Target, a stage 0 sporulation protein A homolog from Lachnospiraceae: MKKILLIDDNINFLKPLSNLLQKNFDVYMATGVKEAIQILESIHIDMICSDYFMGDGTGLDIIKKVNSLNICIPFIILSGLEDPELIQEVESCHAIFLNKTNPELLSKLCTIGYSE

Starting antibody Fv: VH: QVQLTESGPGLVAPSQSLSITCTVSGFSLTTYSVHWVRQPPGKGLEWLVVIDSVGSTYYNSALKSRLSISKDNSKSQVFLKMNSLQTDDTAMYYCARSLSMSYWGQGTTLTVSS VL: DIELTQSPATLSVTPGDSVSLSCRASQSVDRLFHWYQQKSHESPRLLIKYASTLHSGIPSRFSGSGSGTDFTLSINSVETEDFGMYFCQQARQPPLTFGGGTKLEIK

Predicted structure:
Amino acid sequence: MKKILLIDDNINFLKPLSNLLQKNFDVYMATGVKEAIQILESIHIDMICSDYFMGDGTGLDIIKKVNSLNICIPFIILSGLEDPELIQEVESCHAIFLNKTNPELLSKLCTIGYSE
Amino acid sequence: QVQLTESGPGLVAPSQSLSITCTVSGFSLTTYSVHWVRQPPGKGLEWLVVIDSVGSTYYNSALKSRLSISKDNSKSQVFLKMNSLQTDDTAMYYCARSLSMSYWGQGTTLTVSS
Amino acid sequence: DIELTQSPATLSVTPGDSVSLSCRASQSVDRLFHWYQQKSHESPRLLIKYASTLHSGIPSRFSGSGSGTDFTLSINSVETEDFGMYFCQQARQPPLTFGGGTKLEIK
Repeated sequence: MKKILLIDDNINFLKPLSNLLQKNFDVYMATGVKEAIQILESIHIDMICSDYFMGDGTGLDIIKKVNSLNICIPFIILSGLEDPELIQEVESCHAIFLNKTNPELLSKLCTIGYSE
Repeated sequence: QVQLTESGPGLVAPSQSLSITCTVSGFSLTTYSVHWVRQPPGKGLEWLVVIDSVGSTYYNSALKSRLSISKDNSKSQVFLKMNSLQTDDTAMYYCARSLSMSYWGQGTTLTVSS
Repeated sequence: DIELTQSPATLSVTPGDSVSLSCRASQSVDRLFHWYQQKSHESPRLLIKYASTLHSGIPSRFSGSGSGTDFTLSINSVETEDFGMYFCQQARQPPLTFGGGTKLEIK
């Protein structure tokens, strides 16, 4: 199964999403930028799904680190801070923006993870 | 028509607590984030806190021990609570929508005076 | 916290002049950076979002430029309704700090 890294400091969102994704992914979890980077430096990850605001930084910090490590994998920003221009900024960094309240979130993550 | 309207007690004594309400219309709190910003008289703007569409909260660390934010999606209301008020908490309090803060309320004045 | 330094603190100009307001961030904020206008006794009004995108309904004499740490708001041919306070804000990470403001006043 493909390995997905879920990054969110809200455990009440992170854990239920992880449980639902375990049917299709080998799920790794982080609650912040520092923990996520430690995982990325030690484990091969096939897909990243990250919240935008976290206690120790943002999803853009992780995007910049991933680029500095030459990791070329799907990167999703999953956020409740929807703003049309934030979507544009995220996409200019070659990441995919998804809203946390999207009713098709699980199917979209599976489609992205197993695409091509 | 996106609208945000703040309401609060106006005048509060030091050391008391307050609750300020932002009532929104023209959009859903399950879709957009709401921020609180304050402005002391004759001074600049200070960002306080955001609550996002799924209820996650991010606080200004300098004020986190005294602030809490919550919302009621069905009533289209966002609530800001502040404890241990001091005279330098006297300010205009605004709510605003989204990360770019494209819509602001008119603000509500809080005066903390003995 | 990311500190924003606005300069100058005050600009005194005659209507018709063109001006530039500066804001410098203490660390990179990429393009997650906004400009607001606030007139006396009014709420702030968004002018420029994400460094350079003109907000809907804002006159085209306003423009923004920059990325990273150095940002500029330009007003081409200042009009009498443009006098007031101007604030920059970073939205890169919490706290979403504002600059101290620049007052644009009639000379």

The site on the target combines the hydrophobic Phe53, Leu81 and Leu86 with the acidic Asp51, Asp61, Asp83 and Glu85. The heavy chain (HC) lies along Gly80 and Leu81, the light chain (LC) faces the Asp61 and Glu85 helices, and both reach Phe53. Residues without HC or LC belong to the target, and numbering is sequential along each chain. Every structure and outcome here comes from computation, with nothing measured in a lab. Each variant is made from, and compared with, the baseline, meaning the best design so far.

The first variant has glutamine in place of HC Asp52, glutamate in place of LC Asp30, proline in place of LC Arg92 and phenylalanine in place of LC Leu96. Predicted affinity decreases sharply, and no reliable complex emerges. Proline cannot reproduce the salt bridge from LC Arg92, in CDR-L3, to Asp61, though any of the mutations could contribute.

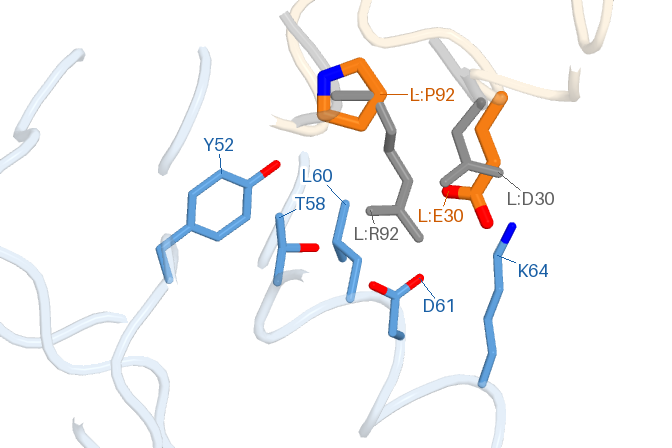
Proline at LC 92 and glutamate at LC 30, overlaid on the baseline pose near Asp61 and Lys64, with old side chains gray, new ones orange and target residues blue. Dashes in these pictures mark polar contacts in a single prediction; the description keeps to bonds found in a majority of the models.

With isoleucine in place of HC Ser53 and leucine in place of LC Pro94, computed binding holds steady. The isoleucine, in CDR-H2, gives up hydrogen bonding to Gly80 but rests against it and Thr101. The leucine covers Phe53, as proline does.

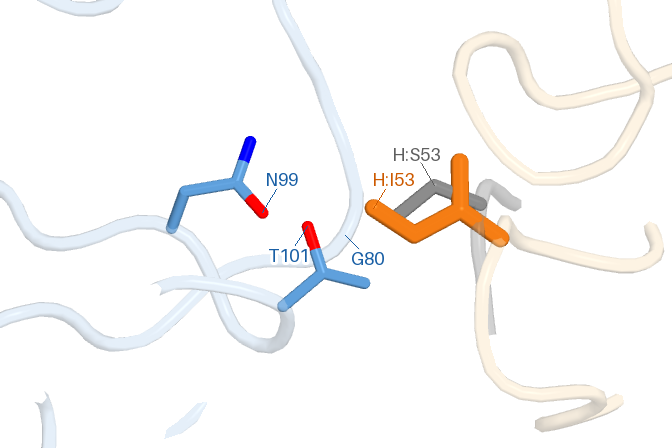
Isoleucine at HC 53 beside Gly80, Asn99 and Thr101.

Isoleucine in place of HC Ser53, on its own, leaves predicted affinity unchanged. Here the backbone hydrogen bond to Gly80 survives, and contact with Thr101 may offset the lost hydroxyl.

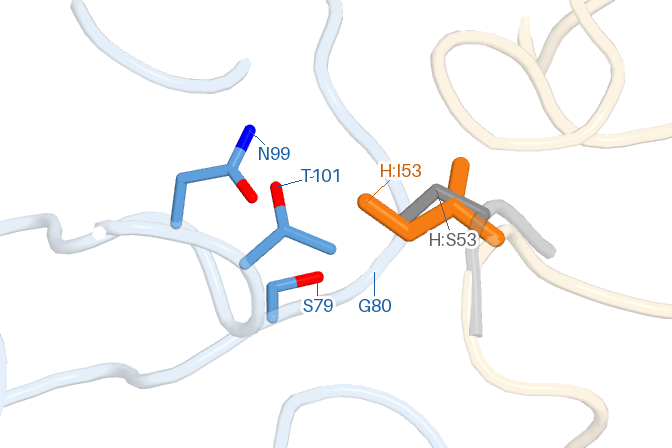
Isoleucine at HC 53 with Ser79, Gly80, Asn99 and Thr101.

Asparagine in place of HC Ser53, glutamate in place of HC Tyr58, aspartate in place of HC Ser98 and threonine in place of HC Ser100 are together computed to be highly unfavorable. The complex cannot be placed with confidence. Charge repulsion is a plausible cause: HC Tyr58 hydrogen-bonds to Asp51 and HC Ser98 lies near Glu82 and Asp83, so both new acids would face acids.

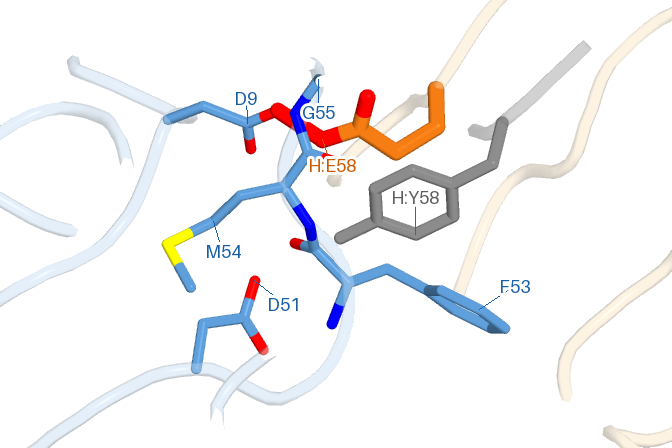
Glutamate at HC 58 near Asp9, Asp51 and Phe53.

In CDR-H3, threonine in place of HC Ser98 with proline in place of HC Ser100 is expected to reduce affinity greatly. HC Ser100 hydrogen-bonds to Asp83 through backbone and side chain, whereas proline has neither an amide hydrogen nor a hydroxyl to offer. That loss probably outweighs a new salt bridge from HC Asp52 to Lys100.

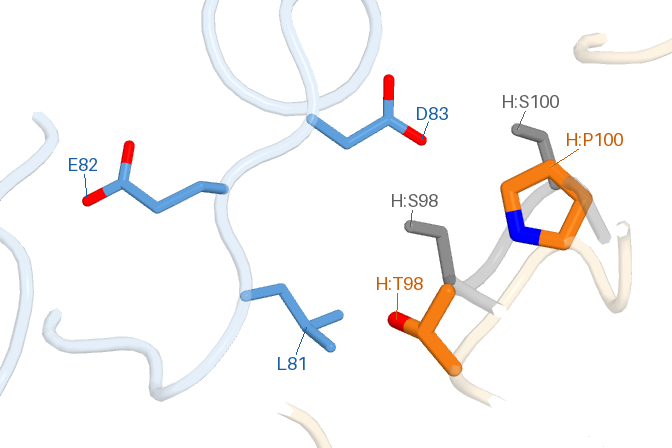
Threonine at HC 98 and proline at HC 100 beside Leu81, Glu82 and Asp83.

When glutamate stands in place of HC Ser53 and glycine in place of LC Asp30, computed binding goes down. Glycine removes the CDR-L1 salt bridge to Lys64. The glutamate reaches Lys100 and Thr101 but loses the backbone-to-backbone bond with Gly80, while HC Asp52 shifts toward Lys100 and the like-charged Asp51. Either mutation could be responsible.

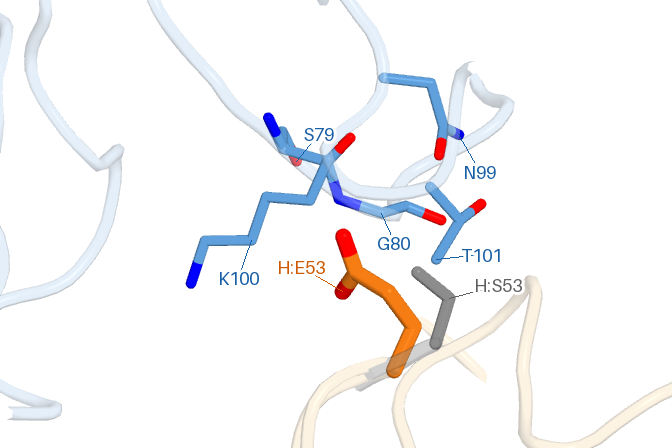
Glutamate at HC 53 near Gly80, Lys100 and Thr101.

Glycine in place of HC Asp52 is predicted to diminish binding severely, leaving no dependable pose. The aspartate sits against Gly80 and Leu81, and removing it may both open a gap and loosen CDR-H2.

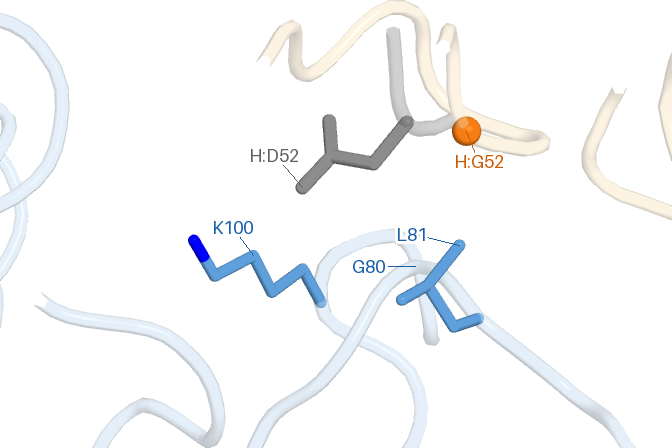
Glycine at HC 52 with Gly80, Leu81 and Lys100.

Another variant puts asparagine in place of HC Ser98 and, in CDR-L3, isoleucine in place of LC Ala91, serine in place of LC Gln93 and leucine in place of LC Pro94. Predicted affinity increases, and all four mutations enter the baseline. LC Leu94 keeps the contact with Phe53, while the other three only graze the target, before and after. HC Leu99 gains contact with Asp83, but HC Ser56 loses its hydrogen bond to Asn10. These shifts do not clearly explain the gain.

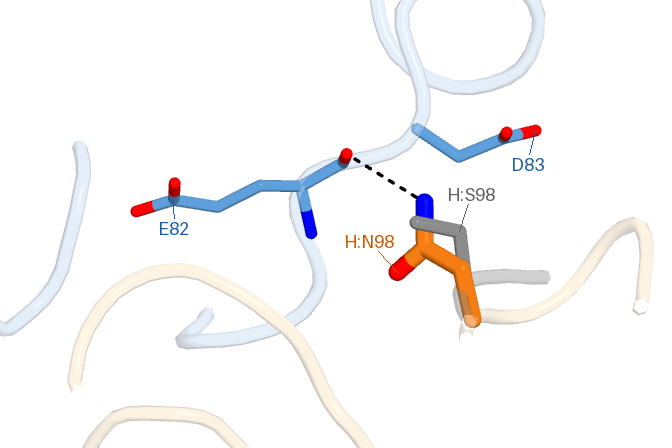
Asparagine at HC 98 near Glu82 and Asp83.

Arginine in place of HC Tyr58, paired with threonine in place of LC Tyr50, is predicted to boost binding, and both are carried forward. Where tyrosine hydrogen-bonds to Asp51 and leans on Phe53, arginine forms salt bridges with Asp9 and Asp51 and bonds to the Phe53 backbone. In CDR-L2, the smaller threonine leaves Asp83 but stays on Glu85, and HC Ser100 gains contacts with both. A positive charge between two carboxylates is an appealing explanation, although the mutations are not separated.

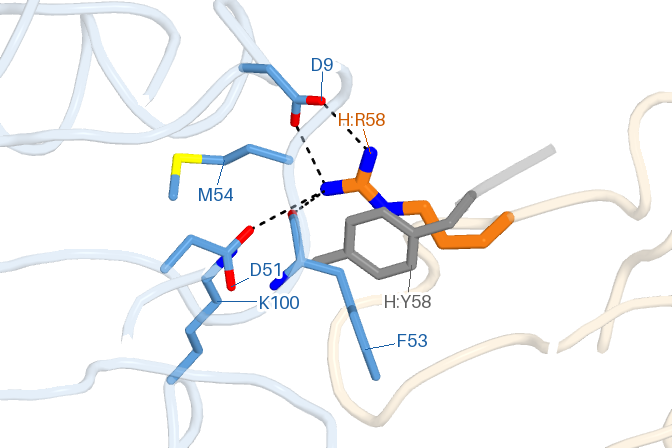
Arginine at HC 58 with Asp9, Asp51 and Phe53.

Threonine in place of HC Ser53 makes no appreciable difference to computed binding. It retains a hydroxyl and the serine's hydrogen bonds to Gly80 and Asn99. The baseline keeps serine.

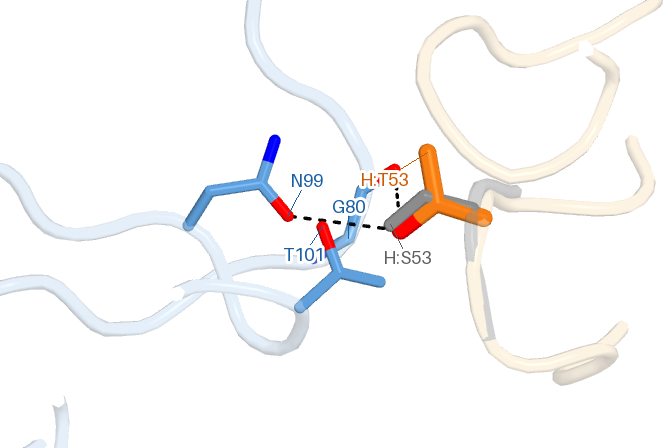
Threonine at HC 53 beside Gly80, Asn99 and Thr101.

Valine in place of HC Thr31, in CDR-H1, is computed to be neutral and is not adopted. Threonine only brushes Glu82 and Asn99. The valine hydrogen-bonds to Asn99 through its backbone, which needs no particular side chain.

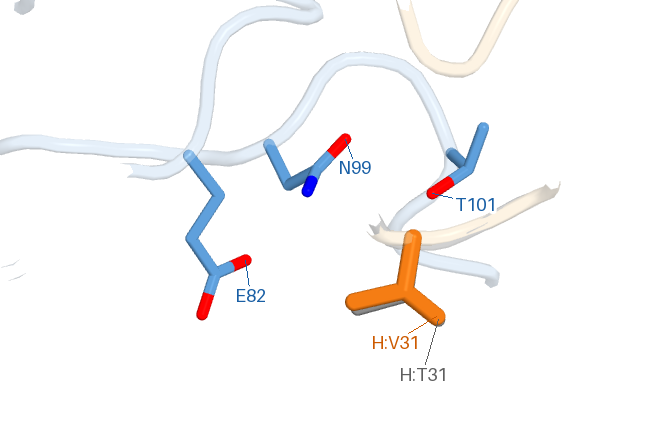
Valine at HC 31 near Glu82, Asn99 and Thr101.

With leucine in place of HC Asp52, predicted affinity decreases steeply. Leucine still meets Leu81 but loses Gly80, and LC His34 comes away from Glu85. Given the glycine result, the position seems to need the aspartate's compact shape or polarity, despite its hydrophobic neighbor.

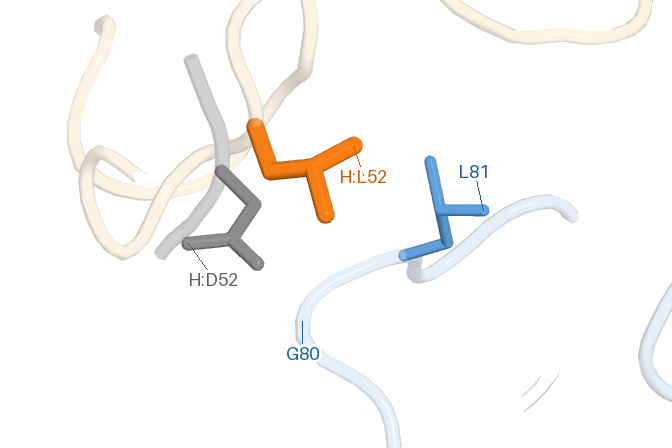
Leucine at HC 52 beside Gly80 and Leu81.

Tyrosine in place of HC Arg58, isoleucine in place of LC Leu32, tyrosine in place of LC Thr50 and valine in place of LC Ile91 send computed binding far down. The salt bridges to Asp9 and Asp51 give way to a hydrogen bond with Asp51, and LC 32 trades Leu86 for Leu60. LC Tyr50 touches more of the target than threonine does, yet the variant suffers, consistent with the earlier arginine and threonine pair being valuable.

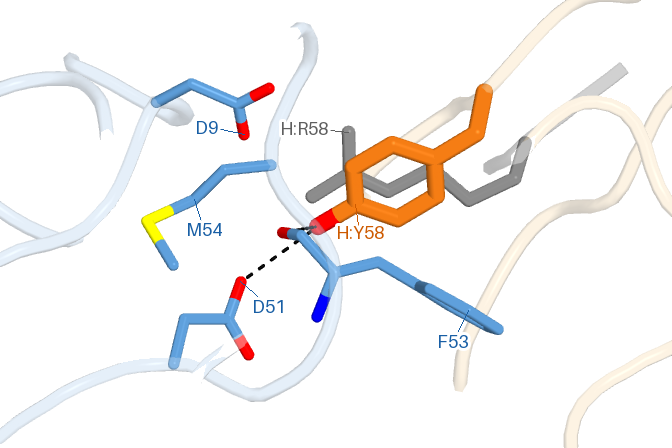
Tyrosine at HC 58 with Asp9, Asp51 and Phe53.

Tryptophan in place of HC Leu99, in CDR-H3, is expected to reduce affinity. Leucine contacts Phe53, Asp83 and Leu86, while tryptophan lies on Phe53 and Leu81. HC Asp52 loses its hold on Gly80 and Leu81, and HC Arg58 ends up near the like-charged Lys100, suggesting that the bulky ring crowds its neighbors out of position.

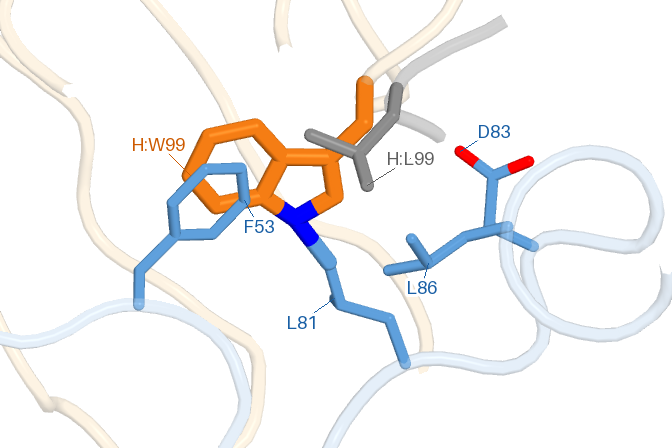
Tryptophan at HC 99 among Phe53, Leu81, Asp83 and Leu86.

Combining aspartate in place of HC Thr31, tyrosine in place of HC Arg58, asparagine in place of LC Arg92 and proline in place of LC Leu94 is computed to be strongly unfavorable. The salt bridges to Asp9, Asp51 and Asp61 disappear, as do the hydrogen bonds from LC 92 to Tyr52 and Thr58. Proline still covers Phe53, and HC 31 remains peripheral, so losing the two arginines is the likeliest cause.

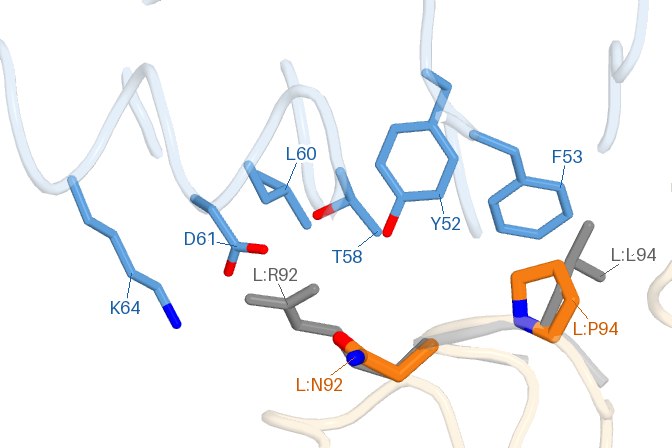
Asparagine at LC 92 and proline at LC 94 near Phe53, Thr58 and Asp61.

A variant with tyrosine in place of HC His35, tyrosine in place of HC Ser100, histidine in place of LC Lys49 and phenylalanine in place of LC Arg92 is predicted to diminish binding drastically. No trustworthy pose is found. HC His35 has no consistent target contact, but the others bond to acids: HC Ser100 to Asp83 and Glu85, the framework LC Lys49 to Glu85, and LC Arg92 to Asp61. Rings at these positions probably add bulk while weakening that complementarity.

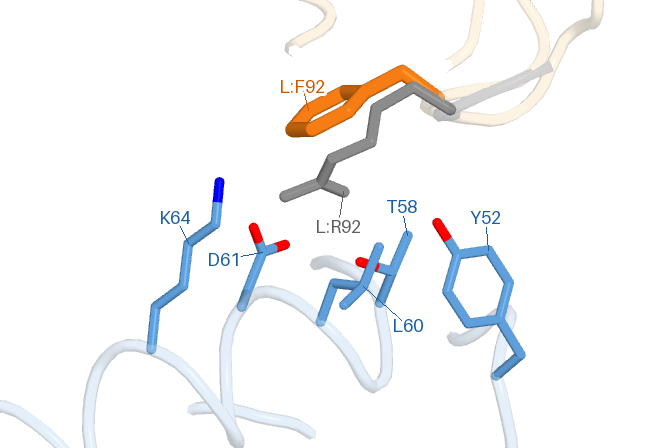
Phenylalanine at LC 92, overlaid on the baseline pose near Thr58, Leu60 and Asp61.

Proline in place of HC Leu99 is expected to enhance affinity, and it joins the baseline. It gives up Phe53 and Leu86, stays on Asp83 and gains Leu81, while HC Tyr32 and HC Ser33 settle against Glu82 and Leu81. In contrast to tryptophan, the compact ring seems to let the heavy chain sit closer, and it may also stiffen CDR-H3.

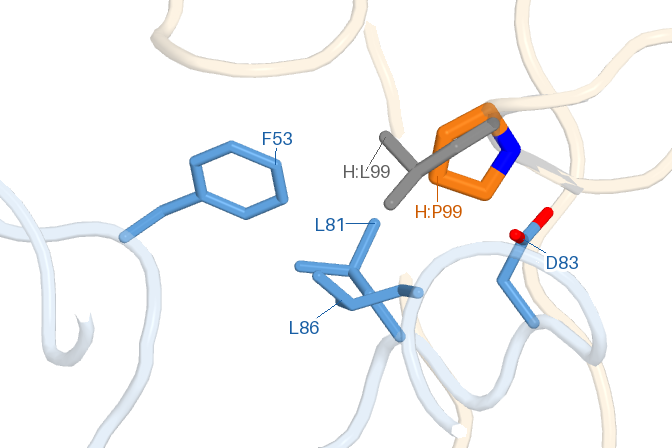
Proline at HC 99 among Phe53, Leu81, Asp83 and Leu86.

This is the best design overall, with a confidently modelled interface and far higher predicted affinity than the start. It carries HC Arg58, Asn98 and Pro99, and LC Thr50, Ile91, Ser93 and Leu94.

Final sequence: VH: QVQLTESGPGLVAPSQSLSITCTVSGFSLTTYSVHWVRQPPGKGLEWLVVIDSVGSTRYNSALKSRLSISKDNSKSQVFLKMNSLQTDDTAMYYCARNPSMSYWGQGTTLTVSS VL: DIELTQSPATLSVTPGDSVSLSCRASQSVDRLFHWYQQKSHESPRLLIKTASTLHSGIPSRFSGSGSGTDFTLSINSVETEDFGMYFCQQIRSLPLTFGGGTKLEIK

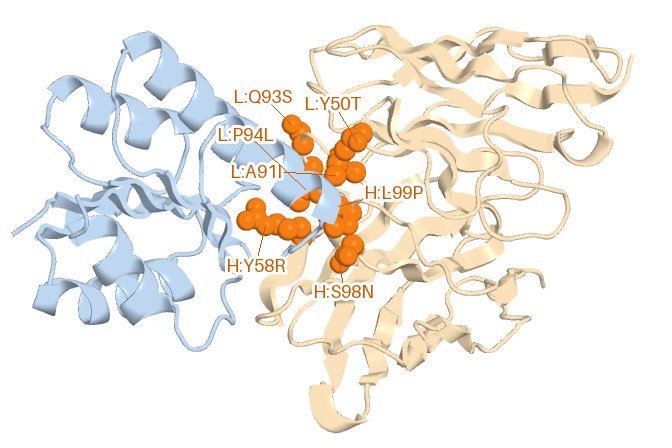
The final complex, with the target pale blue, the binder pale orange and side chains that differ from the start as orange spheres.

The predictions favor a binder that answers this target's acids with positive charges and hydrogen-bond donors: arginine at HC 58 for Asp9 and Asp51, arginine at LC 92 for Asp61, and serine at HC 100 for Asp83. LC Lys49 and Thr50 flank Glu85, and LC Asp30 pairs with Lys64. These preferences rest on combined mutations, so their individual weights are uncertain.

Single mutations give firmer support for aspartate at HC 52 and a compact proline at HC 99, both against Leu81. Leucine or proline at LC 94 covers Phe53, HC 53 accepts serine, threonine or isoleucine with its backbone bonded to Gly80, and HC 31 tolerates valine. The predictions argue against glycine or leucine at HC 52 and tryptophan at HC 99, and, more tentatively, against adding acids opposite the target's own, losing either arginine, or putting proline or tyrosine at HC 100.